The target is the acyl-CoA thioester hydrolase YbgC from Aeromonadales: MSFTINARVYYEDTDAGGIVYHANYLKFTERARTDWLRQLDISQDKMLKEGVGFVISRINARFIKSARLDDMLTISCIPVRVRRVGISFFQQIFNDSGELLFEMECDIAYLDLKKGLPMRMDGPAMDFALSQVPADISDMRVK

The starting design is a 69-residue minibinder: MRIRITLKGGQLRIEVFFFFSAKSVKEMILLESDKKKDKDKDSDEHEYEFDKYFTDGQLIDLVERLLRH

This is the structural model for those sequences.
């Protein structure tokens, strides 16, 4: 079972025709990554005070079908590769009919933001992240 | 950091290159509005430089502003 969050499409997410702005798909998937990363129990206080954090290094995404005002979306967040200094995710967005709307590969790196140097996740964070990688990831690529 | 954004045929690609120099978002917008449009009006690729690193959410906010133009 994949990690997911839900989001309702509100008027603020749409253009005048009630169609979700392309950028909002990126915002929905960012929320899912944020919630997923919270499970690593990496102190948010340390990240804010010491200028460390996760930085996107690559996105490859496909806009498949439009989301509309008042749709209830399901946003998945699946880690597909885990290293001590970063995580690669595969993410998809579905409407409440189960139709695929958006898919994305996203690589993030854990950095000291002041120095631009990689930081290593601790052992417990690594153990958790690795435990969440699916056994078969062959279909987890942006087509 | 340098950011390359390509939007073509319903596909979005963002590539981030970590390095020591960058330009501000304000300067980037001015460059895009003046010279890039004239030279690259058929191009789906844009590059931006910044003198800092953005967290995940900060990068998404930046990209959102760029895509809405």
């Amino acid at each position: 079972m994949s990690f997911t969050i839900n989001a309702r499409v509100y008027y603020e997410d749409t253009d005048a025709g009630g169609i979700v702005y392309h950028a909002n798909y990126l915002k929905f998937t960012e929320r899912a990554r944020t919630d997923w990363l919270r499970q690593l129990d990496i102190s948010q206080d340390k990240m804010l005070k010491e200028g460390v954090g996760f930085v996107i290094s690559r996105i490859n995404a496909r806009f498949i079908k439009s989301a509309r005002l008042d749709d209830m979306l399901t946003i998945s967040c699946i880690p597909v590769r885990v290293r001590r200094v970063g995580i690669s995710f595969f993410q998809q967005i579905f409407n409440d009919s189960g139709e695929l709307l958006f898919e994305m590969e996203c690589d993030i790196a854990y950095l000291d933001l002041k120095k631009g140097l990689p930081m290593r996740m601790d052992g417990p964070a690594m153990d958790f992240a690795l435990s969440q990688v699916p056994a078969d990831i062959s279909d987890m690529r942006v087509k | 950091m340098r950011i390359r954004i390509t939007l073509k045929g319903g596909q979005l690609r963002i590539e981030v290159f970590f390095f020591f120099s960058a330009k501000s978002v304000k300067e980037m917008i001015l460059l895009e509005s003046d010279k890039k449009k004239d030279k690259d009006k058929d191009s789906d690729e844009h590059e931006y430089e910044f003198d800092k690193y953005f967290t995940d959410g900060q990068l998404i906010d930046l990209v959102e502003r760029l895509l809405r133009h």

The site combines a target strand, Phe54 to Phe63, with a helix bearing Ala23, Leu26, Lys27, Glu30 and Arg33. The binder's second strand pairs with that strand through backbone hydrogen bonds, its second helix lies against the target helix, and its loops reach target Leu111, Leu113 and Gly116. All structures and binding effects here are computed, and none has been measured in a laboratory. Each trial mutates the incumbent, the best design so far, and is compared with it.

Trial 1 makes L12F and Y53L. The binder's strand residue Leu12 rests on target Leu26 and Phe63, and its loop residue Tyr53 on target Leu113 and Gly116. My read on the prediction is a loss in affinity. Phe12 adds target Ile59 and Phe102 as neighbours and Leu53 adds Leu111, so extra contacts do not ensure a better design. Neither mutation can be blamed alone.

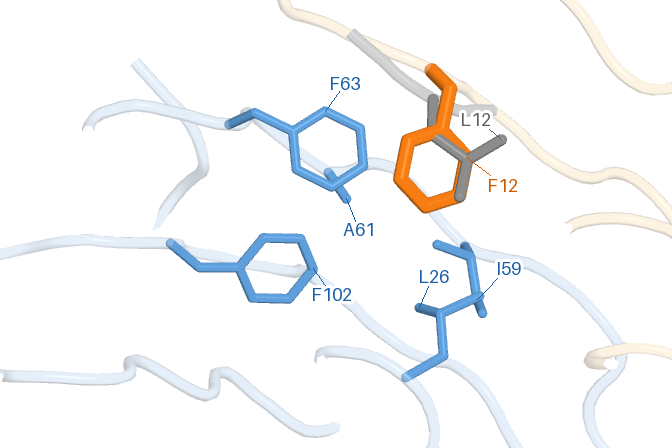
L12F with target Leu26, Ile59, Ala61, Phe63 and Phe102, showing the old side chain in gray, the new in orange and the target in blue. Here and below, any dashes link polar atoms that lie close in one sampled model; the text counts only contacts that most of the models share.

Trial 2 makes G10N and Q11R. Binder Gly10, in a loop, pairs with the backbone of target Phe63, while Gln11 touches target Arg62 and hydrogen-bonds to the Lys143 backbone. Introducing both is predicted to raise binding, and they are carried forward. Asn10 adds packing and another hydrogen bond with Phe63, which may explain the gain. Arg11 keeps the old contacts despite sharing Arg62's charge, and could also contribute.

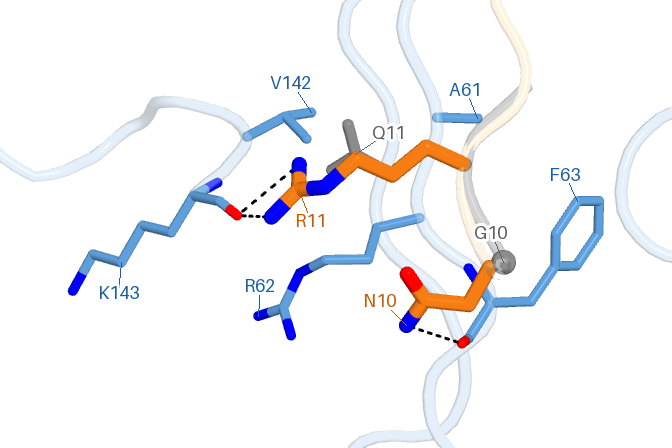
Q11R and G10N with target Arg62, Phe63 and Lys143.

Trial 3 makes N10I and D56L. Binder Asn10 bonds to target Phe63, and helix residue Asp56 forms a salt bridge with target Arg33. The pair is expected to lower affinity sharply. No reliable bound arrangement emerges. Neither new side chain can hydrogen-bond, a plausible cost at either position.

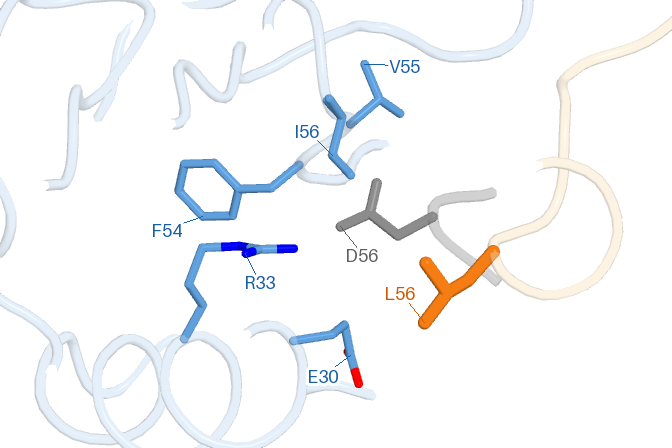
D56L with target Glu30, Arg33 and Ile56.

Trial 4 makes I14V and V63L. The binder's strand residue Ile14 lies against target Ile59, and its helix residue Val63 against target Leu26. I read the prediction as a gain in affinity, and both join the incumbent. Their partners stay the same, while binder Val16 and Ile60 gain contact with target Ile56. Trimming one side chain and enlarging the other may let the surfaces settle together.

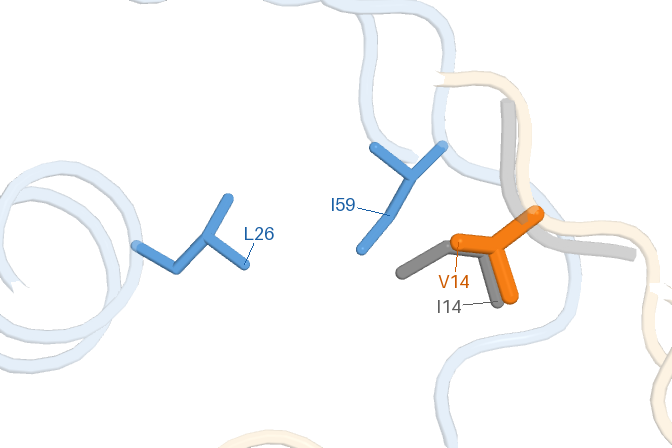
I14V with target Leu26 and Ile59.

Trial 5 makes I60K and E64K in the binder's helix. Ile60 covers target Leu26, Lys27, Glu30 and Ile56, and Glu64 forms a salt bridge with Lys27. Introducing the lysines greatly lowers modelled binding. Lys60 retains only target Lys27, and Lys64 only Ala23. Lost hydrophobic cover and positive charge beside Lys27 are both likely costs.

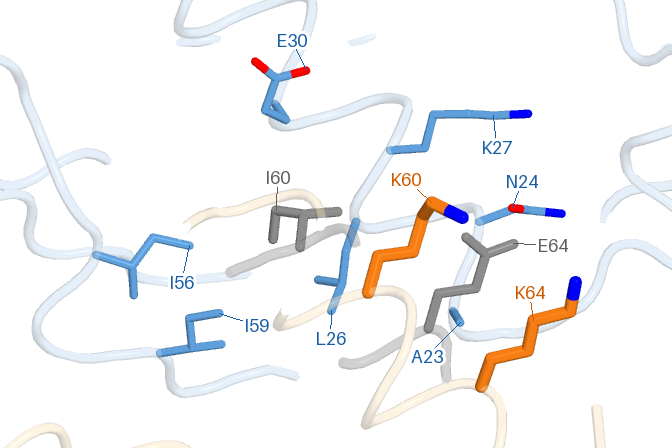
I60K and E64K with target Ala23, Leu26, Lys27 and Glu30.

Trial 6 makes L12W and G57K. Binder Leu12 sits against target Leu26 and Phe63, while helix residue Gly57 grazes target Glu30. These mutations are expected to lower affinity steeply. The binder shifts, and neither new residue holds a consistent contact. Tryptophan may be too bulky, though the lysine could share the blame.

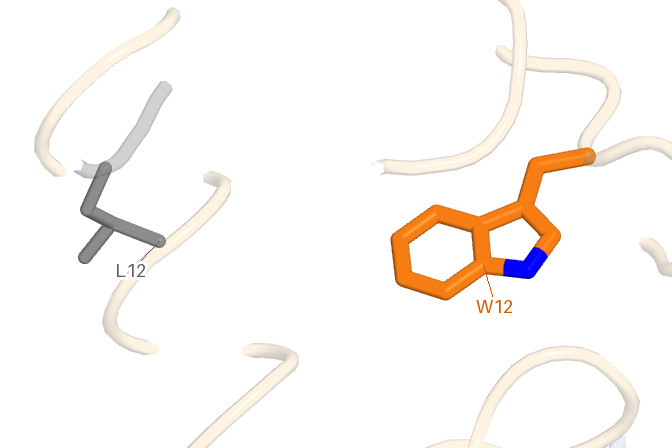
L12W, with the old binder laid onto the new pose and no target residue near enough to draw.

Trial 7 makes L12E alone, at the same binder leucine beside target Leu26 and Phe63. My read is a large predicted loss in affinity. The binder no longer has a dependable placement, probably because burying a carboxylate among hydrophobic side chains is costly.

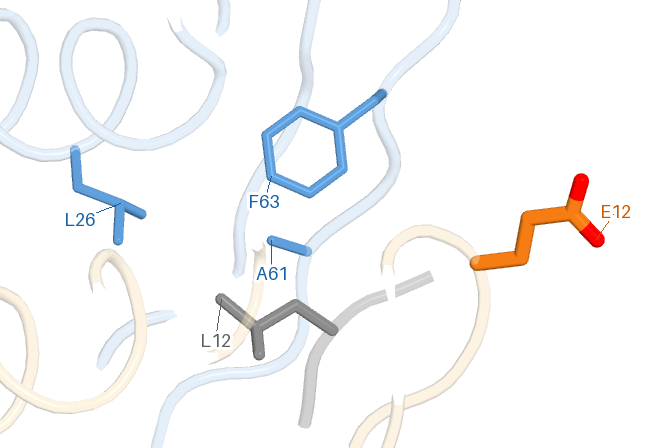
L12E laid onto the earlier design's pose, with target Leu26, Ala61 and Phe63.

Trial 8 makes F18H and I60V. The binder's loop residue Phe18 meets target Val55, Ser57 and Leu111, while Ile60 spans the target's helix and Ile56. Introducing both is predicted to lower binding. The pose moves, His18 only skims the target, Val60 misses Ile56, and binder Phe20 loses its packing. Either reduction in hydrophobic surface could be responsible.

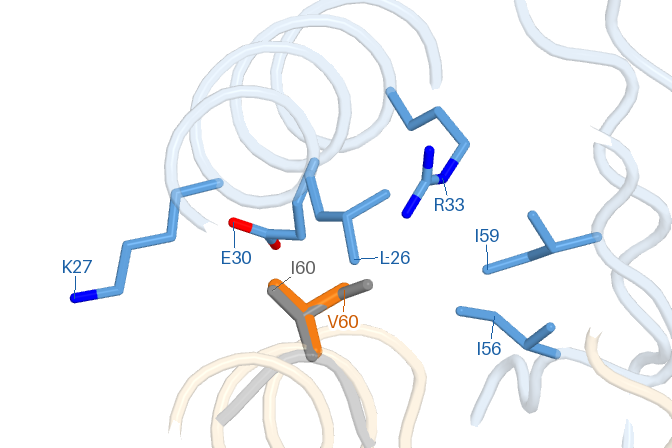
I60V with target Leu26, Lys27, Glu30 and Ile56.

Trial 9 makes T55F, at a binder loop residue that brushes target Phe54, Val55 and Leu113. The mutation is expected to lower affinity. The new ring lies against target Met47, Gly51, Val52, Gly53 and Leu113, added contacts that do not explain the loss.

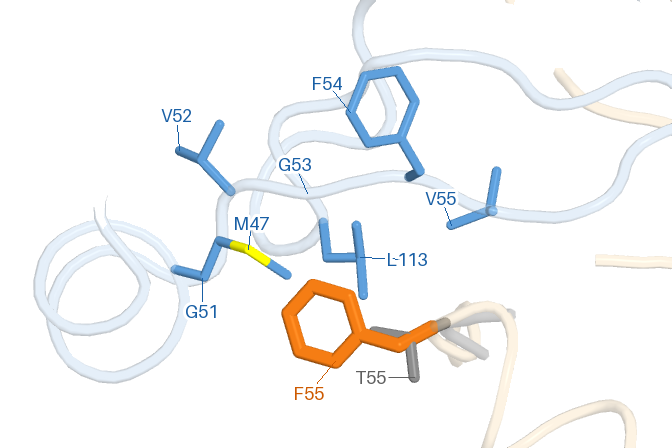
T55F with target Met47, Gly51, Val52, Gly53 and Leu113.

Trial 10 makes G57P, where the binder's helix just reaches target Glu30. I read no real difference in predicted affinity, so the incumbent stays. Pro57 sits more fully against Glu30. Proline is often tolerated in a helix's first turn, which may apply here.

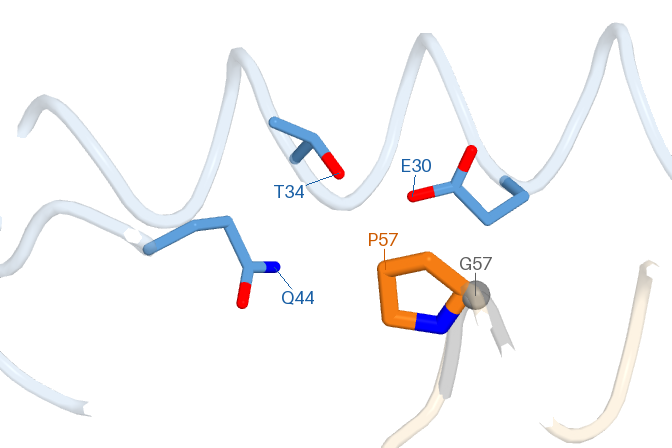
G57P with target Glu30, Thr34 and Gln44.

Trial 11 makes D56S and H69Q. Binder Asp56 pairs with target Arg33 and the Phe54 backbone, while the terminal His69 has no regular partner. Introducing both lowers computed binding. Ser56 keeps only its contact with target Ile56, and Gln69 stays free. Serine may be too short to reach Arg33, although its effect is not isolated.

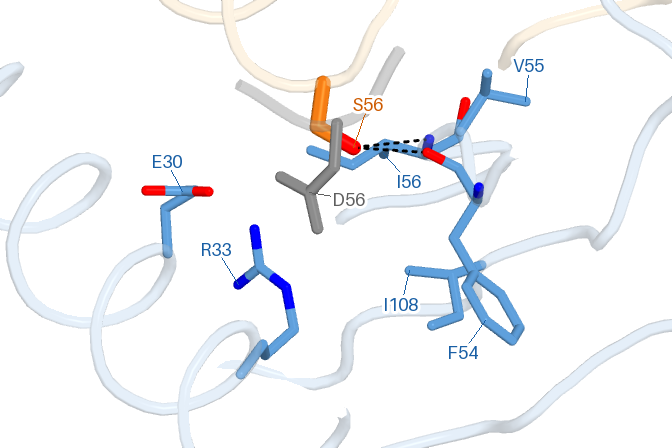
D56S with target Glu30, Arg33, Phe54 and Ile56.

Trial 12 makes F20P and H69Q. The binder's loop residue Phe20 lies on target Gly116, Leu117 and Pro118, and His69 is unengaged. The pair is expected to lower affinity. Pro20 holds no lasting contact, while Gln69 now meets target Tyr21 and His22. Losing the ring is a plausible cause, but H69Q appears in the previous loss too and cannot be cleared.

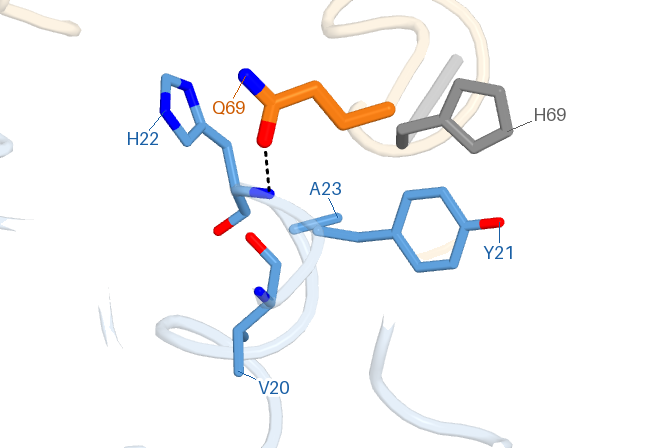
H69Q with target Tyr21 and His22.

Trial 13 makes L63F, at the binder helix leucine touching target Leu26. My read on the prediction is a large loss in affinity. The ring still touches Leu26, so the contacts offer no explanation. A space that accepts valine or leucine may be too tight for phenylalanine.

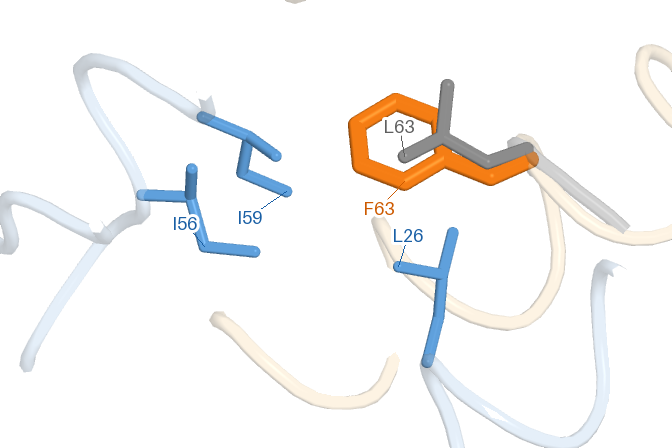
L63F with target Leu26, Ile56 and Ile59.

Trial 14 makes Y53V, at the binder tyrosine resting on target Leu113 and Gly116. Introducing it is predicted to raise binding, and it enters the incumbent. Val53 touches target Val55 instead. Binder Asp56 gains a hydrogen bond to the target's Ile56 backbone and Leu67 reaches target His22, while binder Asn10, Leu12 and Val16 lose some packing. The smaller residue may let the helix seat better. Leucine here was tried only alongside L12F, so the two cannot be compared directly.

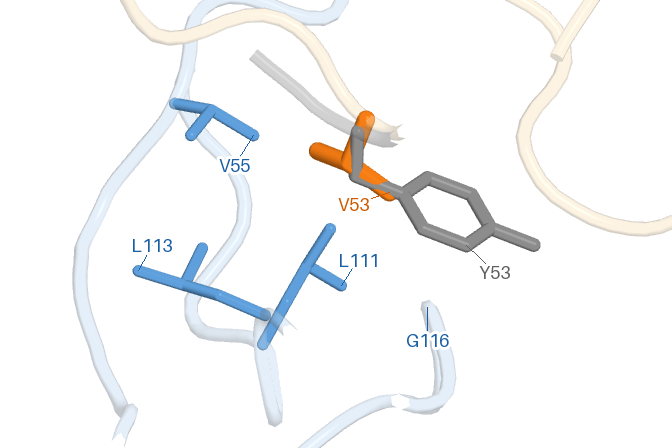
Y53V with target Val55, Leu111, Leu113 and Gly116.

Trial 15 makes R13S and F19I. The binder's strand residue Arg13 grazes target Ile59, and its loop residue Phe19 has no stable partner. These mutations are expected to leave affinity intact, and are not kept. Contacts are unchanged, suggesting that both side chains are peripheral.

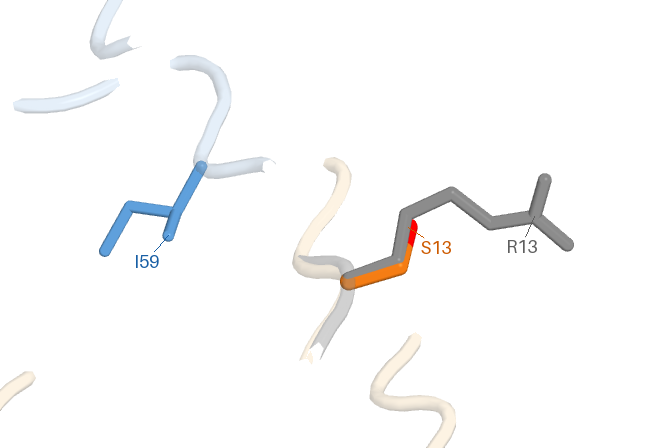
R13S with target Ile59.

Trial 16 makes K37A, at a binder loop lysine with no regular target contact. I read the predicted affinity as about the same, and the incumbent stands. Ala37 is also unengaged, which probably explains this; binder Asn10 regains packing with target Phe63 to no evident benefit.

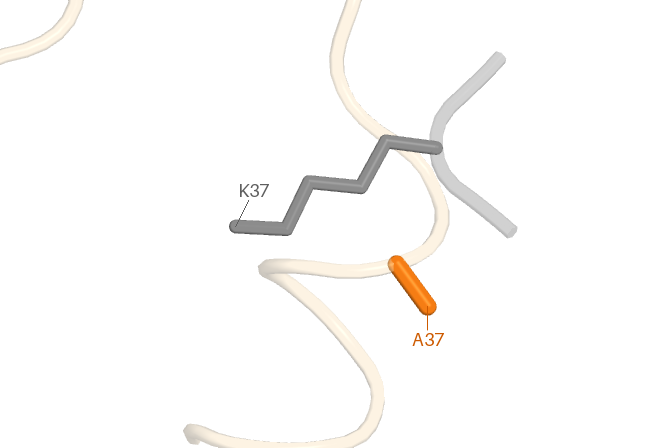
K37A, with no target residue near enough to draw.

Trial 17 makes D56Q. Binder Asp56 bridges to target Arg33 but also sits near the like-charged Glu30. Introducing glutamine leaves modelled binding intact, and Asp56 stays. Gln56 hydrogen-bonds to target Arg33 and the Phe54 backbone. Those bonds, with relief from repulsion by Glu30, may offset the lost salt bridge.

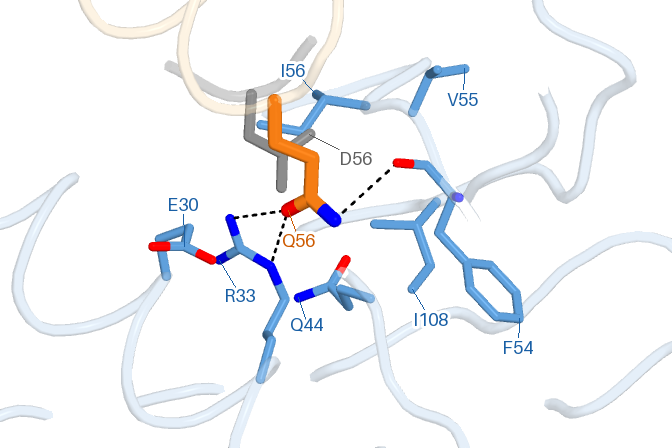
D56Q with target Glu30, Arg33 and Phe54.

Trial 18 makes R13S alone, at the binder arginine that skims target Ile59. The mutation is expected to leave affinity unchanged, and is not kept. Ser13 makes the same faint contact, so the long charged side chain probably contributes little.

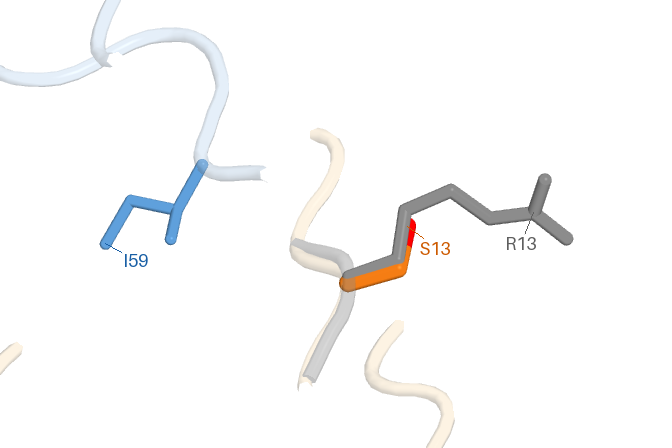
R13S with target Ile59.

The best design comes from trial 14, carries G10N, Q11R, I14V, Y53V and V63L, and is predicted to bind far better than the start, with a confidently modelled interface: MRIRITLKGNRLRVEVFFFFSAKSVKEMILLESDKKKDKDKDSDEHEYEFDKVFTDGQLIDLLERLLRH

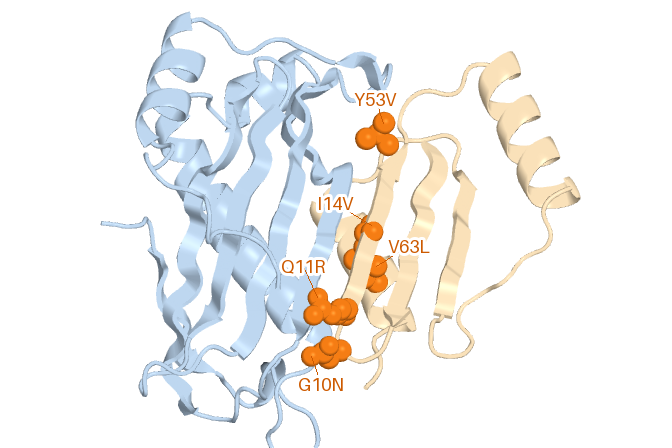
The final complex, with the target pale blue, the binder pale orange and side chains that differ from the start as orange spheres.

The predictions favor a binder whose positions 10, 12, 14 and 16 pair with the backbone of target Phe63, Ala61, Ile59 and Ser57, with Asn10 and Arg11 together at one end. Around target Leu26 and Ile59 they favor moderate aliphatic side chains: binder Leu12, Val14, Ile60 and Leu63. The target's Arg33 suits aspartate or glutamine at binder position 56, and its Val55 suits valine at 53. Binder Glu64, opposite target Lys27, and the rings of Phe18 and Phe20 look worth keeping, though each was changed only alongside another mutation.

Binder positions 13, 19 and 37 tolerate the substitutions tried, and 57 accepts proline. The predictions disfavor glutamate at 12 and phenylalanine at 55 or 63. On the weaker evidence of paired mutations, they also disfavor aromatics at 12, leucine or serine at 56, and lysines facing target Lys27.